Antibody recognition of human Tankyrase-1

Tankyrase-1 is a human poly(ADP-ribose) polymerase, represented here by one small helical domain.

Target sequence: SNAERKEGEVAGLDMNISQFLKSLGLEHLRDIFETEQITLRVLADMGHEELKEIGINAYGHRHKLIKGVERLLGGQQGT

The binder was an antibody Fv, with residues numbered sequentially along each chain.

Starting sequences: VH: EVQLVESGGGLVKPGGSLKLSCAASGFTFSKYEMSWVRQSPEKRLEWVATILANGNNTYYPDSVKGRFTISRDNAKNTLYLQMSSLRSDDTAIYYCTRFTDDRDPEYYWGQGTILTVSS VL: DIVVTQSPKFMSTSAGDRVSITCKARQDLESFVNWYQQKPGQSPKLLIYRASNRYTGVPDRFTGSGSGTDFTLTISSVQSEDVADYFCQQYFYSPTTFGAGTKLELK

Co-folded model of the target and the binder:
């Protein structure tokens, strides 16, 4: 769809959460996301505080998740 | 100007308890997560507790879990660390810290308060 | 917990020398390493964040470099006020952990 291909983005928020995590090298976090039922669309509304609340305690992991979503929303060139 | 001022340190026997306080000023305390970091006599730095802004989420490493409780009073702009079952290896300078997660991170440390656990 | 191994433990140097301190891990930390300076009687102060970014007010003689498993703090011309302990910190994994420190002294 239009949302998935804006300005060179690979995929939009329709991407499977597992595929997204794998693309960031964070597949080990999949169980947390599945347990909390966090879809990529839900993740797009989460900041550092919300991510800590579900148990993503490492800043580096949260930073990658947030920046990864920003790329999908067309905030940066490429992935 | 952001200021973090710790107090409440002292000498305690093993097995004892002590509560540290950190008075915060120069920012809207209730909007920020806060942490405690300690430094041993050997200069080893260790994170020991974090409390989120809402006061309902707390996190600890295994070394202190079950013995330390971080809390906050947002009306008094004060952070606390209740320590119990103290051991000699809890001897350290305890720092109150405010670290932020934005693009221009802010890293504030208090001056520290000293806990000595000794027979 | 993730171990970050800092070396050297002690460094004795002359004013004006170029010095380097290393911080290594077995795990890929990407760029999530900070460097701190702690002068005698003071709390730690941030020097470098995200491996290579100087914090506000830090002199340009302090440079951070590296990514992945190997990180370096370089002081291009040591000044007398640089006598301090230096620490690295990884914050890619929870819990965040610190190196054991490097004490920098002048001859």

The site on the target comprised the helical residues His48, Glu49, Lys52 and Glu53, the loop residues Asn57 and Ala58, and a further helical stretch bearing Tyr59, Gly60, His61, His63 and Lys64. The heavy chain lay mainly over the first group and the light chain over the last. All structures and binding effects described here were computed, and none was tested by experiment.

Step 1. Heavy-chain Tyr59Phe with light-chain Glu30Asp/Ser94Asn drew a prediction of no real difference from the starting design. Lacking a hydroxyl, Phe59 lost the hydrogen bond to the backbone of target Lys52, and heavy-chain Asp101 lost its salt bridge to that lysine. Asp30 still paired with target Lys64, while Asn94 gained a hydrogen bond to the backbone of target Ala58. Gains and losses may have cancelled, and the starting design remained the current lead.

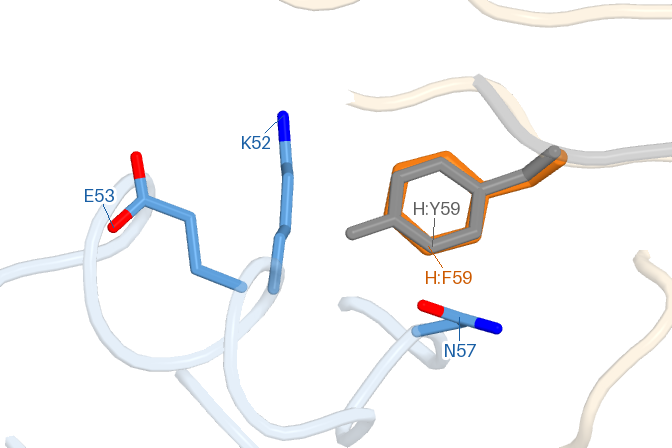
Heavy-chain Tyr59Phe beside target Lys52, Glu53 and Asn57, with the old side chain gray, the new one orange and target residues blue. Only one of the repeated predictions is pictured each time, with dashes for its possible hydrogen bonds; the discussion ignores those that don't recur across predictions.

Step 2. Predicted binding after light-chain Phe92Leu was on par with that of the current lead, which was retained. Leucine no longer reached target Lys64, but it still packed against Gly60 and His61 and kept the backbone hydrogen bond to His61. A smaller hydrophobic group apparently sufficed.

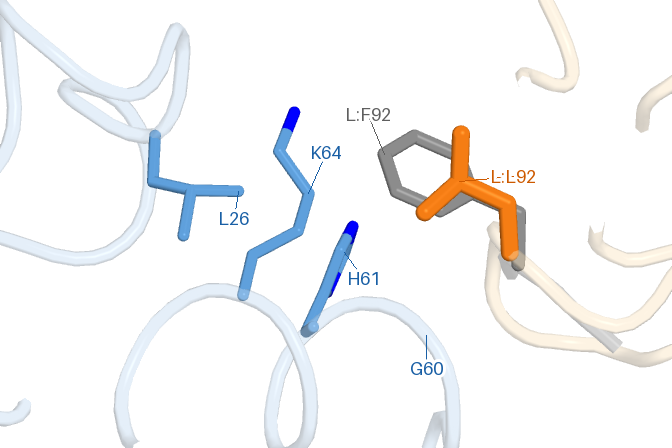
Light-chain Phe92Leu with target Leu26, Gly60, His61 and Lys64.

Step 3. Put simply, light-chain Glu30Ile was expected to make the antibody hold less tightly, and it was discarded. Glutamate had lain against target Lys64 and formed a salt bridge with it. The variant could not be placed reliably on the target, but isoleucine cannot pair with a charge, which suggested that the acidic group mattered.

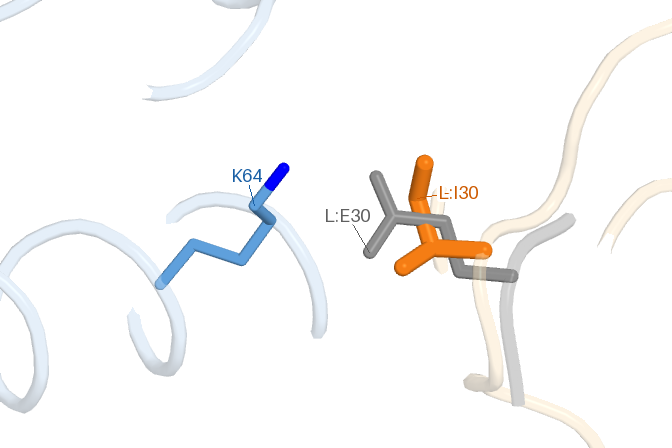
Light-chain Glu30Ile with target Lys64.

Step 4. For light-chain Tyr91Gly, the computed verdict was no difference, leaving the lead unchanged. Packing against target Tyr59 vanished with the ring, yet the main-chain hydrogen bond to target Gly60 survived and another formed to Tyr59. This position seemed to work largely through its backbone.

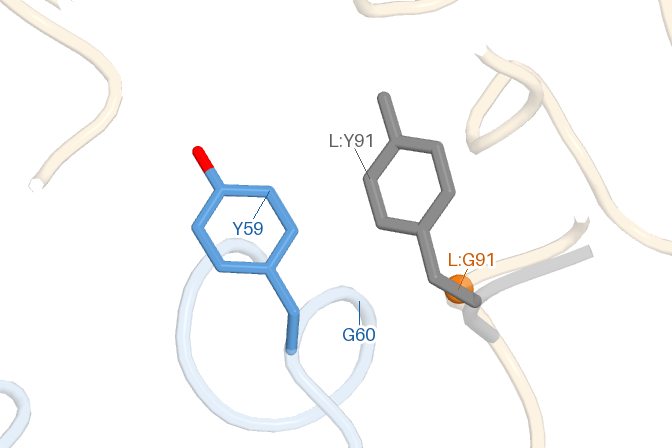
Light-chain Tyr91Gly with target Tyr59 and Gly60.

Step 5. After heavy-chain Leu52Ile with light-chain Glu30Pro/Phe32Trp, predicted binding fell below that of the current lead, and the set was dropped. No dependable model of the complex emerged. Leu52 had rested on target Lys52 and Glu53, and Phe32 on target Tyr59, Gly60 and His63. Reshaping either contact could have hurt, although losing the acid at position 30 again offered a plausible explanation.

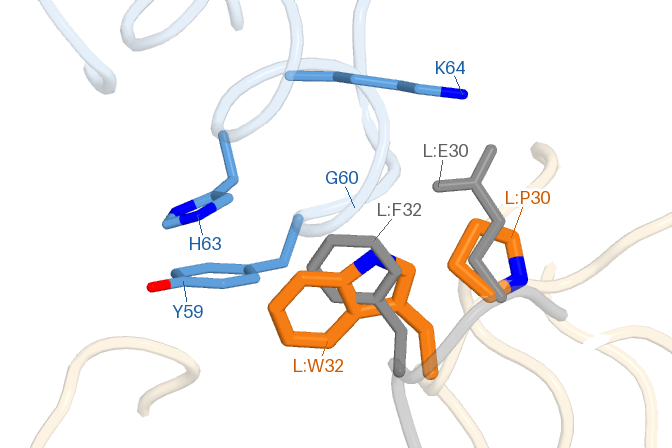
Light-chain Glu30Pro/Phe32Trp with target Tyr59, Gly60, His63 and Lys64.

Step 6. Heavy-chain Asn57His with light-chain Phe32Tyr made the antibody grip more tightly in the model, and this variant became the current lead. His57 packed against target Glu53, which asparagine had only grazed. Tyr32 left target Tyr59 but stayed on Gly60 and His63, adding a hydrogen bond to the histidine, a natural partner for a hydroxyl. Heavy-chain Asp101 lost its salt bridge to target Lys52. Either mutation, or both, could have supplied the gain.

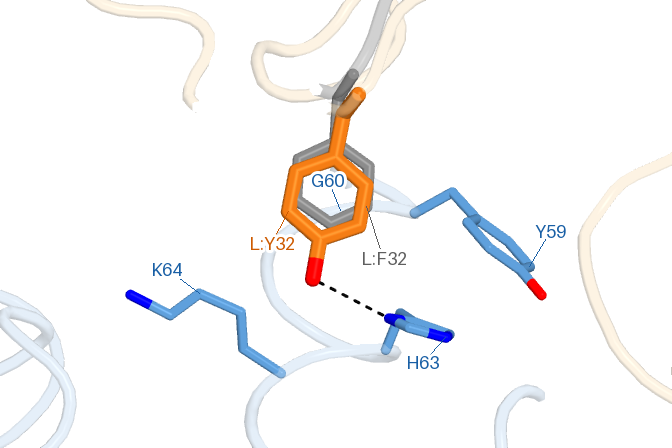
Light-chain Phe32Tyr with target Tyr59, Gly60, His63 and Lys64.

Step 7. Heavy-chain Leu52Lys/Ala53Thr with light-chain Tyr32Trp was predicted to be far worse and was rejected. Its binding geometry was uncertain, so the causes could only be inferred. The mutations put a positive charge where leucine had touched target Lys52, enlarged an alanine whose backbone bonded to target Glu49, and removed the tyrosine hydroxyl that had engaged target His63.

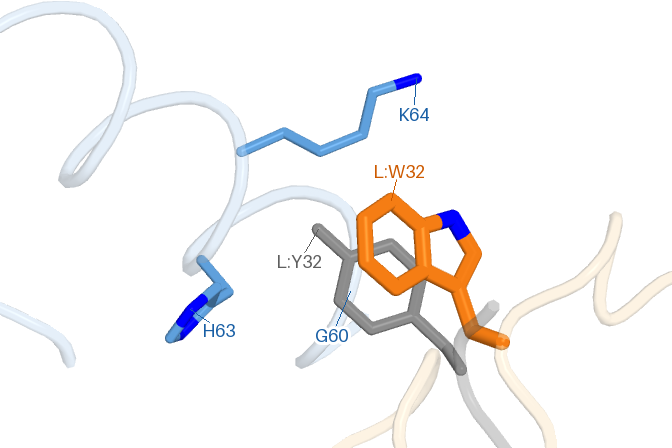
Light-chain Tyr32Trp with target Gly60, His63 and Lys64.

Step 8. Computed binding after heavy-chain Leu52Tyr with light-chain Phe92Gly was weaker than that of the current lead, which stood. The variant found no well-defined position on the target. Tyrosine may have fitted poorly where leucine had covered target Glu49, Lys52 and Glu53, while glycine offered no side chain to lay against target Gly60, His61 and Lys64.

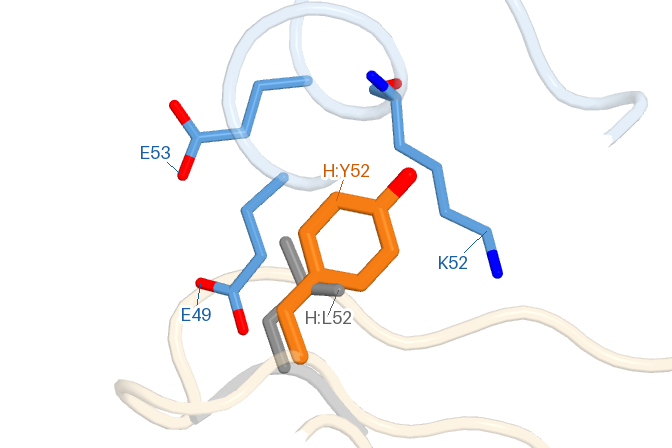
Heavy-chain Leu52Tyr, laid onto the earlier design's pose, with target Glu49, Lys52 and Glu53.

Step 9. Heavy-chain Asn54Ile loosened the predicted hold and was not kept. Asn54 had no stable target contact in the current lead, and isoleucine merely brushed target Glu49. Packing shifted at several other positions, and neighboring heavy-chain Ala53 lost its backbone hydrogen bond to Glu49. The β-branched, hydrophobic residue may have disturbed the CDR-H2 loop.

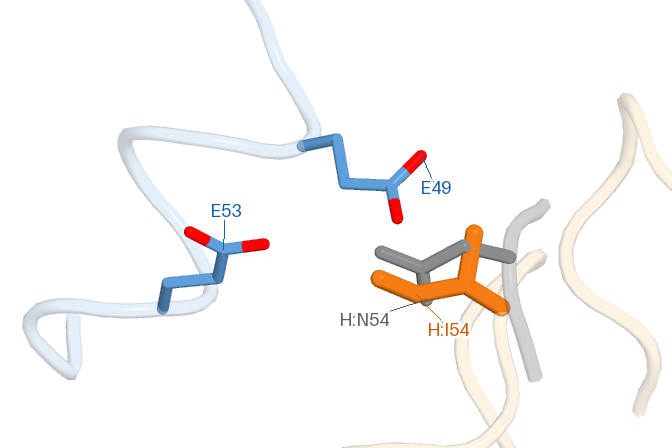
Heavy-chain Asn54Ile with target Glu49 and Glu53.

Step 10. For heavy-chain Asp101Tyr with light-chain Glu30Asp/Tyr91Gln, the prediction was better binding, and all three mutations entered the current lead. Asp101 no longer had a steady partner, whereas Tyr101 packed against the rings of target His48 and Tyr59. Asp30 preserved the salt bridge to target Lys64, and Gln91 kept the contacts with target Tyr59 and Gly60. Light-chain Tyr32 and Arg50 also engaged target Tyr59. Fuller enclosure of that ring was a likely benefit, though no mutation was tested alone.

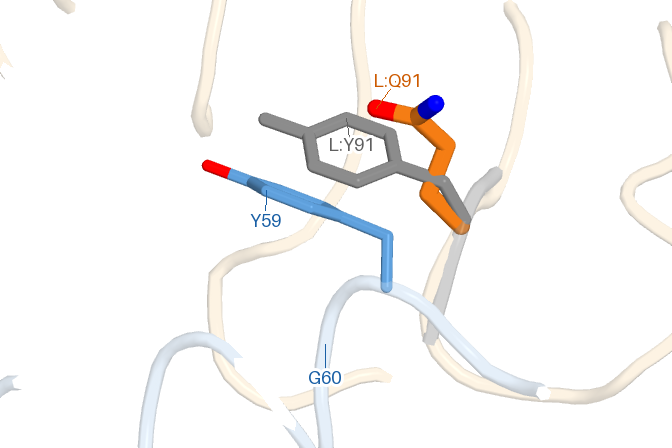
Light-chain Tyr91Gln with target Tyr59 and Gly60.

Step 11. Modeled binding after light-chain Ser94Phe surpassed that of the current lead, and the mutation was carried forward. Serine had touched target Asn57 and Ala58, while phenylalanine packed on Asn57 alone. Heavy-chain Leu52 also gained packing against target Lys52. The broad ring probably covered the target loop more effectively than a small polar side chain.

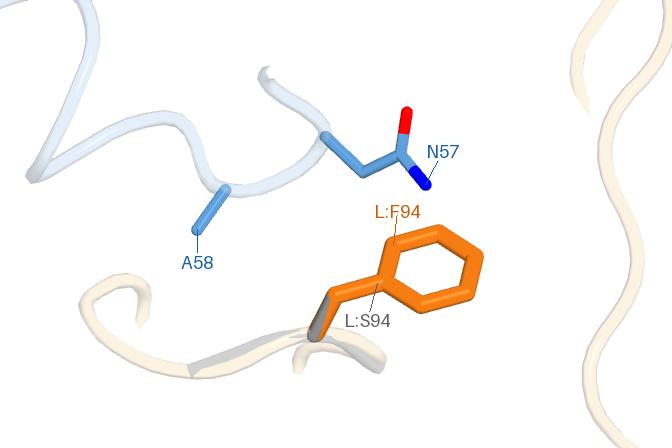
Light-chain Ser94Phe with target Asn57 and Ala58.

Step 12. With heavy-chain Asn54Arg, the antibody was expected to hold much as before, so the lead did not change. Asparagine had only skimmed target Glu53, and arginine found no lasting partner. A nearby opposite charge did not guarantee a salt bridge.

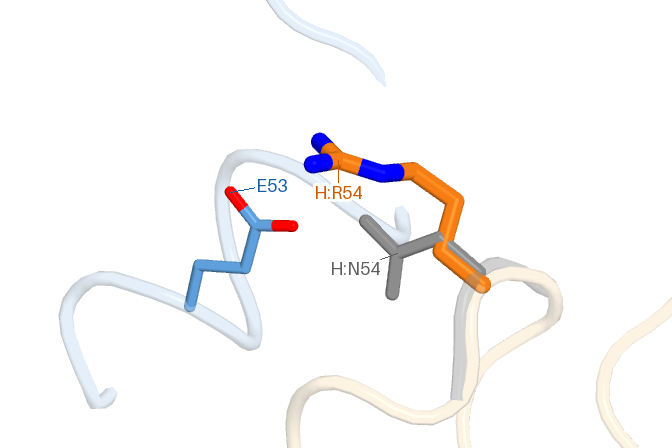
Heavy-chain Asn54Arg with target Glu53.

Step 13. The computed verdict on heavy-chain Glu33Tyr/Tyr59Asp with light-chain Phe92Tyr was worse, and the set was abandoned. Tyr33 replaced an unfavorable approach of like charges with packing and a backbone hydrogen bond to target Glu49, but surrendered the salt bridge to target Lys52. Asp59 paired with that lysine instead, giving up tyrosine's packing and hydrogen bond. Tyr92 added a hydrogen bond to target Lys64. The new interactions apparently did not repay the losses.

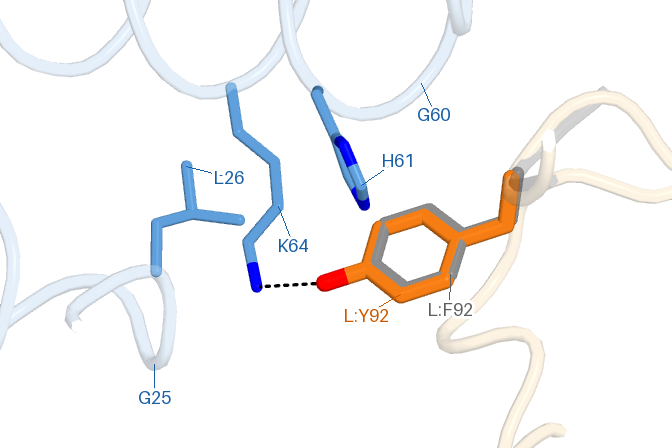
Light-chain Phe92Tyr with target Gly25, Leu26, Gly60, His61 and Lys64.

Step 14. Predicted binding after heavy-chain Tyr59Asn roughly matched that of the current lead, which stayed in place. Tyrosine had packed against target Lys52 and Asn57 and bonded to the Lys52 backbone. Asparagine exchanged all this for a hydrogen bond to target Asn57, suggesting that the ring was dispensable.

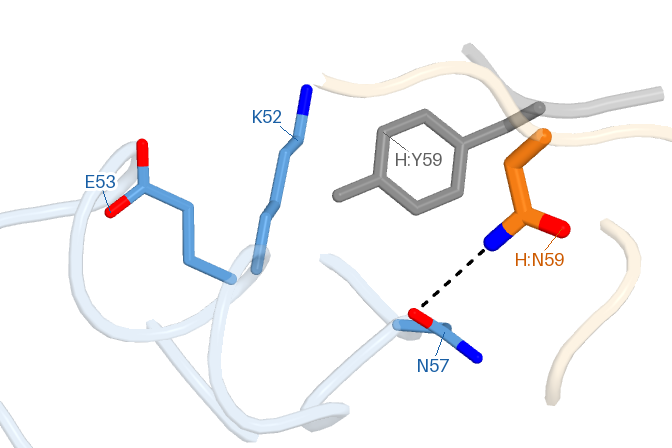
Heavy-chain Tyr59Asn with target Lys52, Glu53 and Asn57.

Step 15. Light-chain Tyr93Asn made the modeled antibody cling less tightly and was set aside. Both residues made only glancing contact with target Ala58, so direct interactions did not explain the result. Heavy-chain Leu52 lost its packing against target Lys52, hinting at an indirect, structural role for the tyrosine.

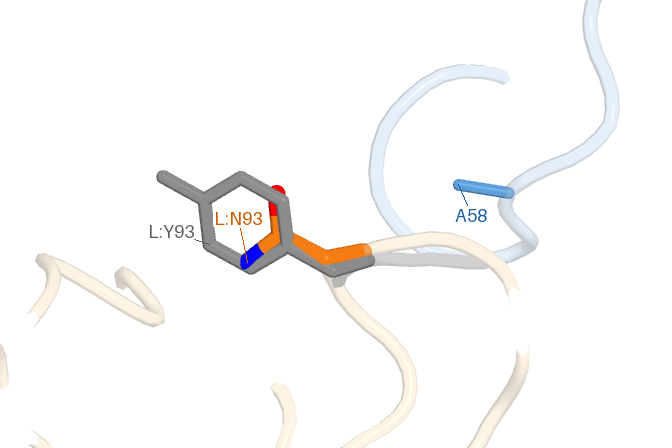
Light-chain Tyr93Asn with target Ala58.

Step 16. Heavy-chain His57Asn with light-chain Tyr32Phe/Gln91Tyr, all returns to starting residues, was judged far worse by prediction and was not adopted. Asn57 lost the packing on target Glu53. Phe32 kept its packing but could not hydrogen-bond to target His63, while position 91 retained its contacts. The heavy chain also lost contacts with target His48 and Glu49. The result supported the earlier mutations as a group without separating them.

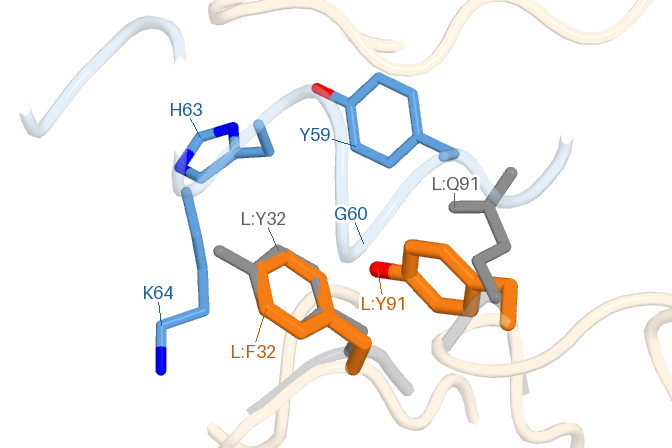
Light-chain Tyr32Phe/Gln91Tyr with target Tyr59, Gly60, His63 and Lys64.

Step 17. Expected binding after heavy-chain Leu52Tyr/Tyr101Trp with light-chain Gln91Arg was poorer than that of the current lead, which was kept. Tyr52 touched target Lys52 and bonded to target Asn57 but left Glu49 and Glu53. Heavy-chain Ala53 and His57 also lost their contacts with those glutamates. Trp101 held target His48 but not Tyr59, while Arg91 kept glutamine's contacts. The larger rings appeared to fit less well.

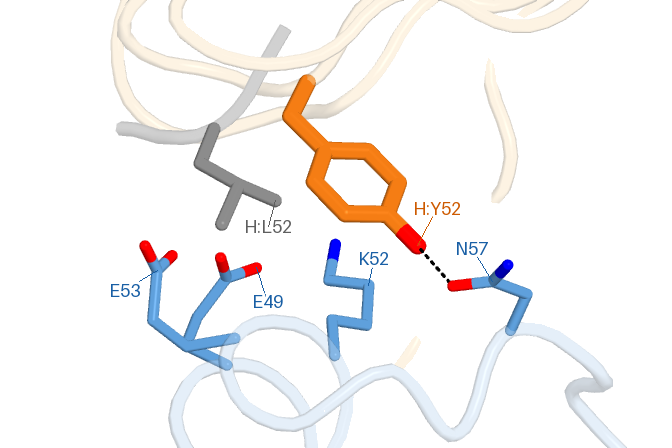
Heavy-chain Leu52Tyr with target Glu49, Lys52, Glu53 and Asn57.

Step 18. Put simply, heavy-chain Glu33Asn with light-chain Tyr32Phe/Phe94Ser was predicted to loosen the grip greatly, and it was rejected. No trustworthy arrangement of the complex was obtained. The mutations removed the charge paired with target Lys52, the hydroxyl bonded to target His63 and the ring resting on target Asn57, and these losses may have compounded.

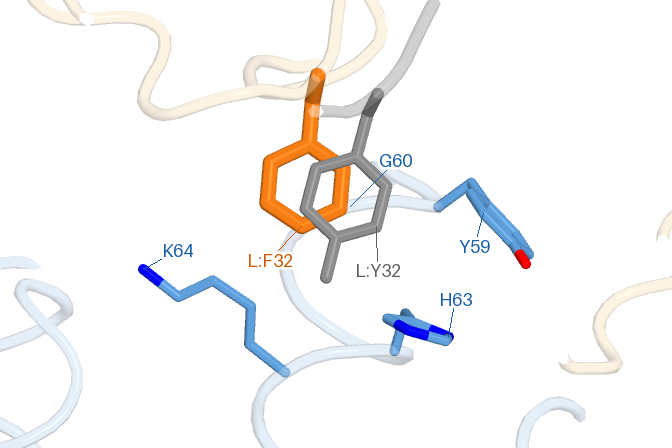
Light-chain Tyr32Phe with target Tyr59, Gly60, His63 and Lys64.

The best design overall was the lead from step 11, carrying heavy-chain Asn57His/Asp101Tyr and light-chain Glu30Asp/Phe32Tyr/Tyr91Gln/Ser94Phe. It was predicted to bind far better than the starting design, with a confidently modeled interface.

Final sequences: VH: EVQLVESGGGLVKPGGSLKLSCAASGFTFSKYEMSWVRQSPEKRLEWVATILANGNHTYYPDSVKGRFTISRDNAKNTLYLQMSSLRSDDTAIYYCTRFTYDRDPEYYWGQGTILTVSS VL: DIVVTQSPKFMSTSAGDRVSITCKARQDLDSYVNWYQQKPGQSPKLLIYRASNRYTGVPDRFTGSGSGTDFTLTISSVQSEDVADYFCQQQFYFPTTFGAGTKLELK

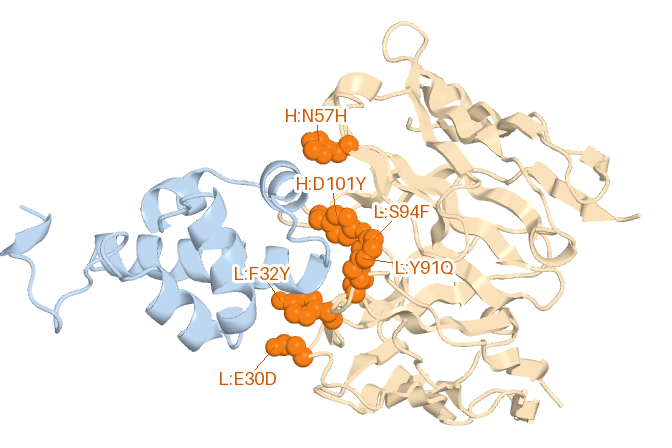
The final complex, with the target pale blue, the binder pale orange and the side chains that differ from the start as orange spheres.

The predictions favored an acid facing each target lysine: heavy-chain Glu33 for Lys52, and light-chain Asp30 or Glu30 for Lys64. They also favored rings at heavy-chain His57 against target Glu53, heavy-chain Tyr101 against target His48 and Tyr59, light-chain Tyr32 with its hydroxyl on target His63, and light-chain Phe94 against target Asn57. Among these rings, only Phe94 was tested in isolation. Heavy-chain Leu52 supplied aliphatic packing across target Glu49, Lys52 and Glu53. Light-chain positions 91 and 92 bonded to target Gly60 and His61 through their backbones and accepted some side-chain variation, as did heavy-chain position 59.

The models disfavored removing either acid, placing isoleucine at heavy-chain position 54, and exchanging light-chain Tyr93 for asparagine. Replacements of heavy-chain Leu52, and tryptophan at light-chain position 32 or heavy-chain position 101, appeared only in combinations predicted to bind less well, so they warranted caution without being individually excluded.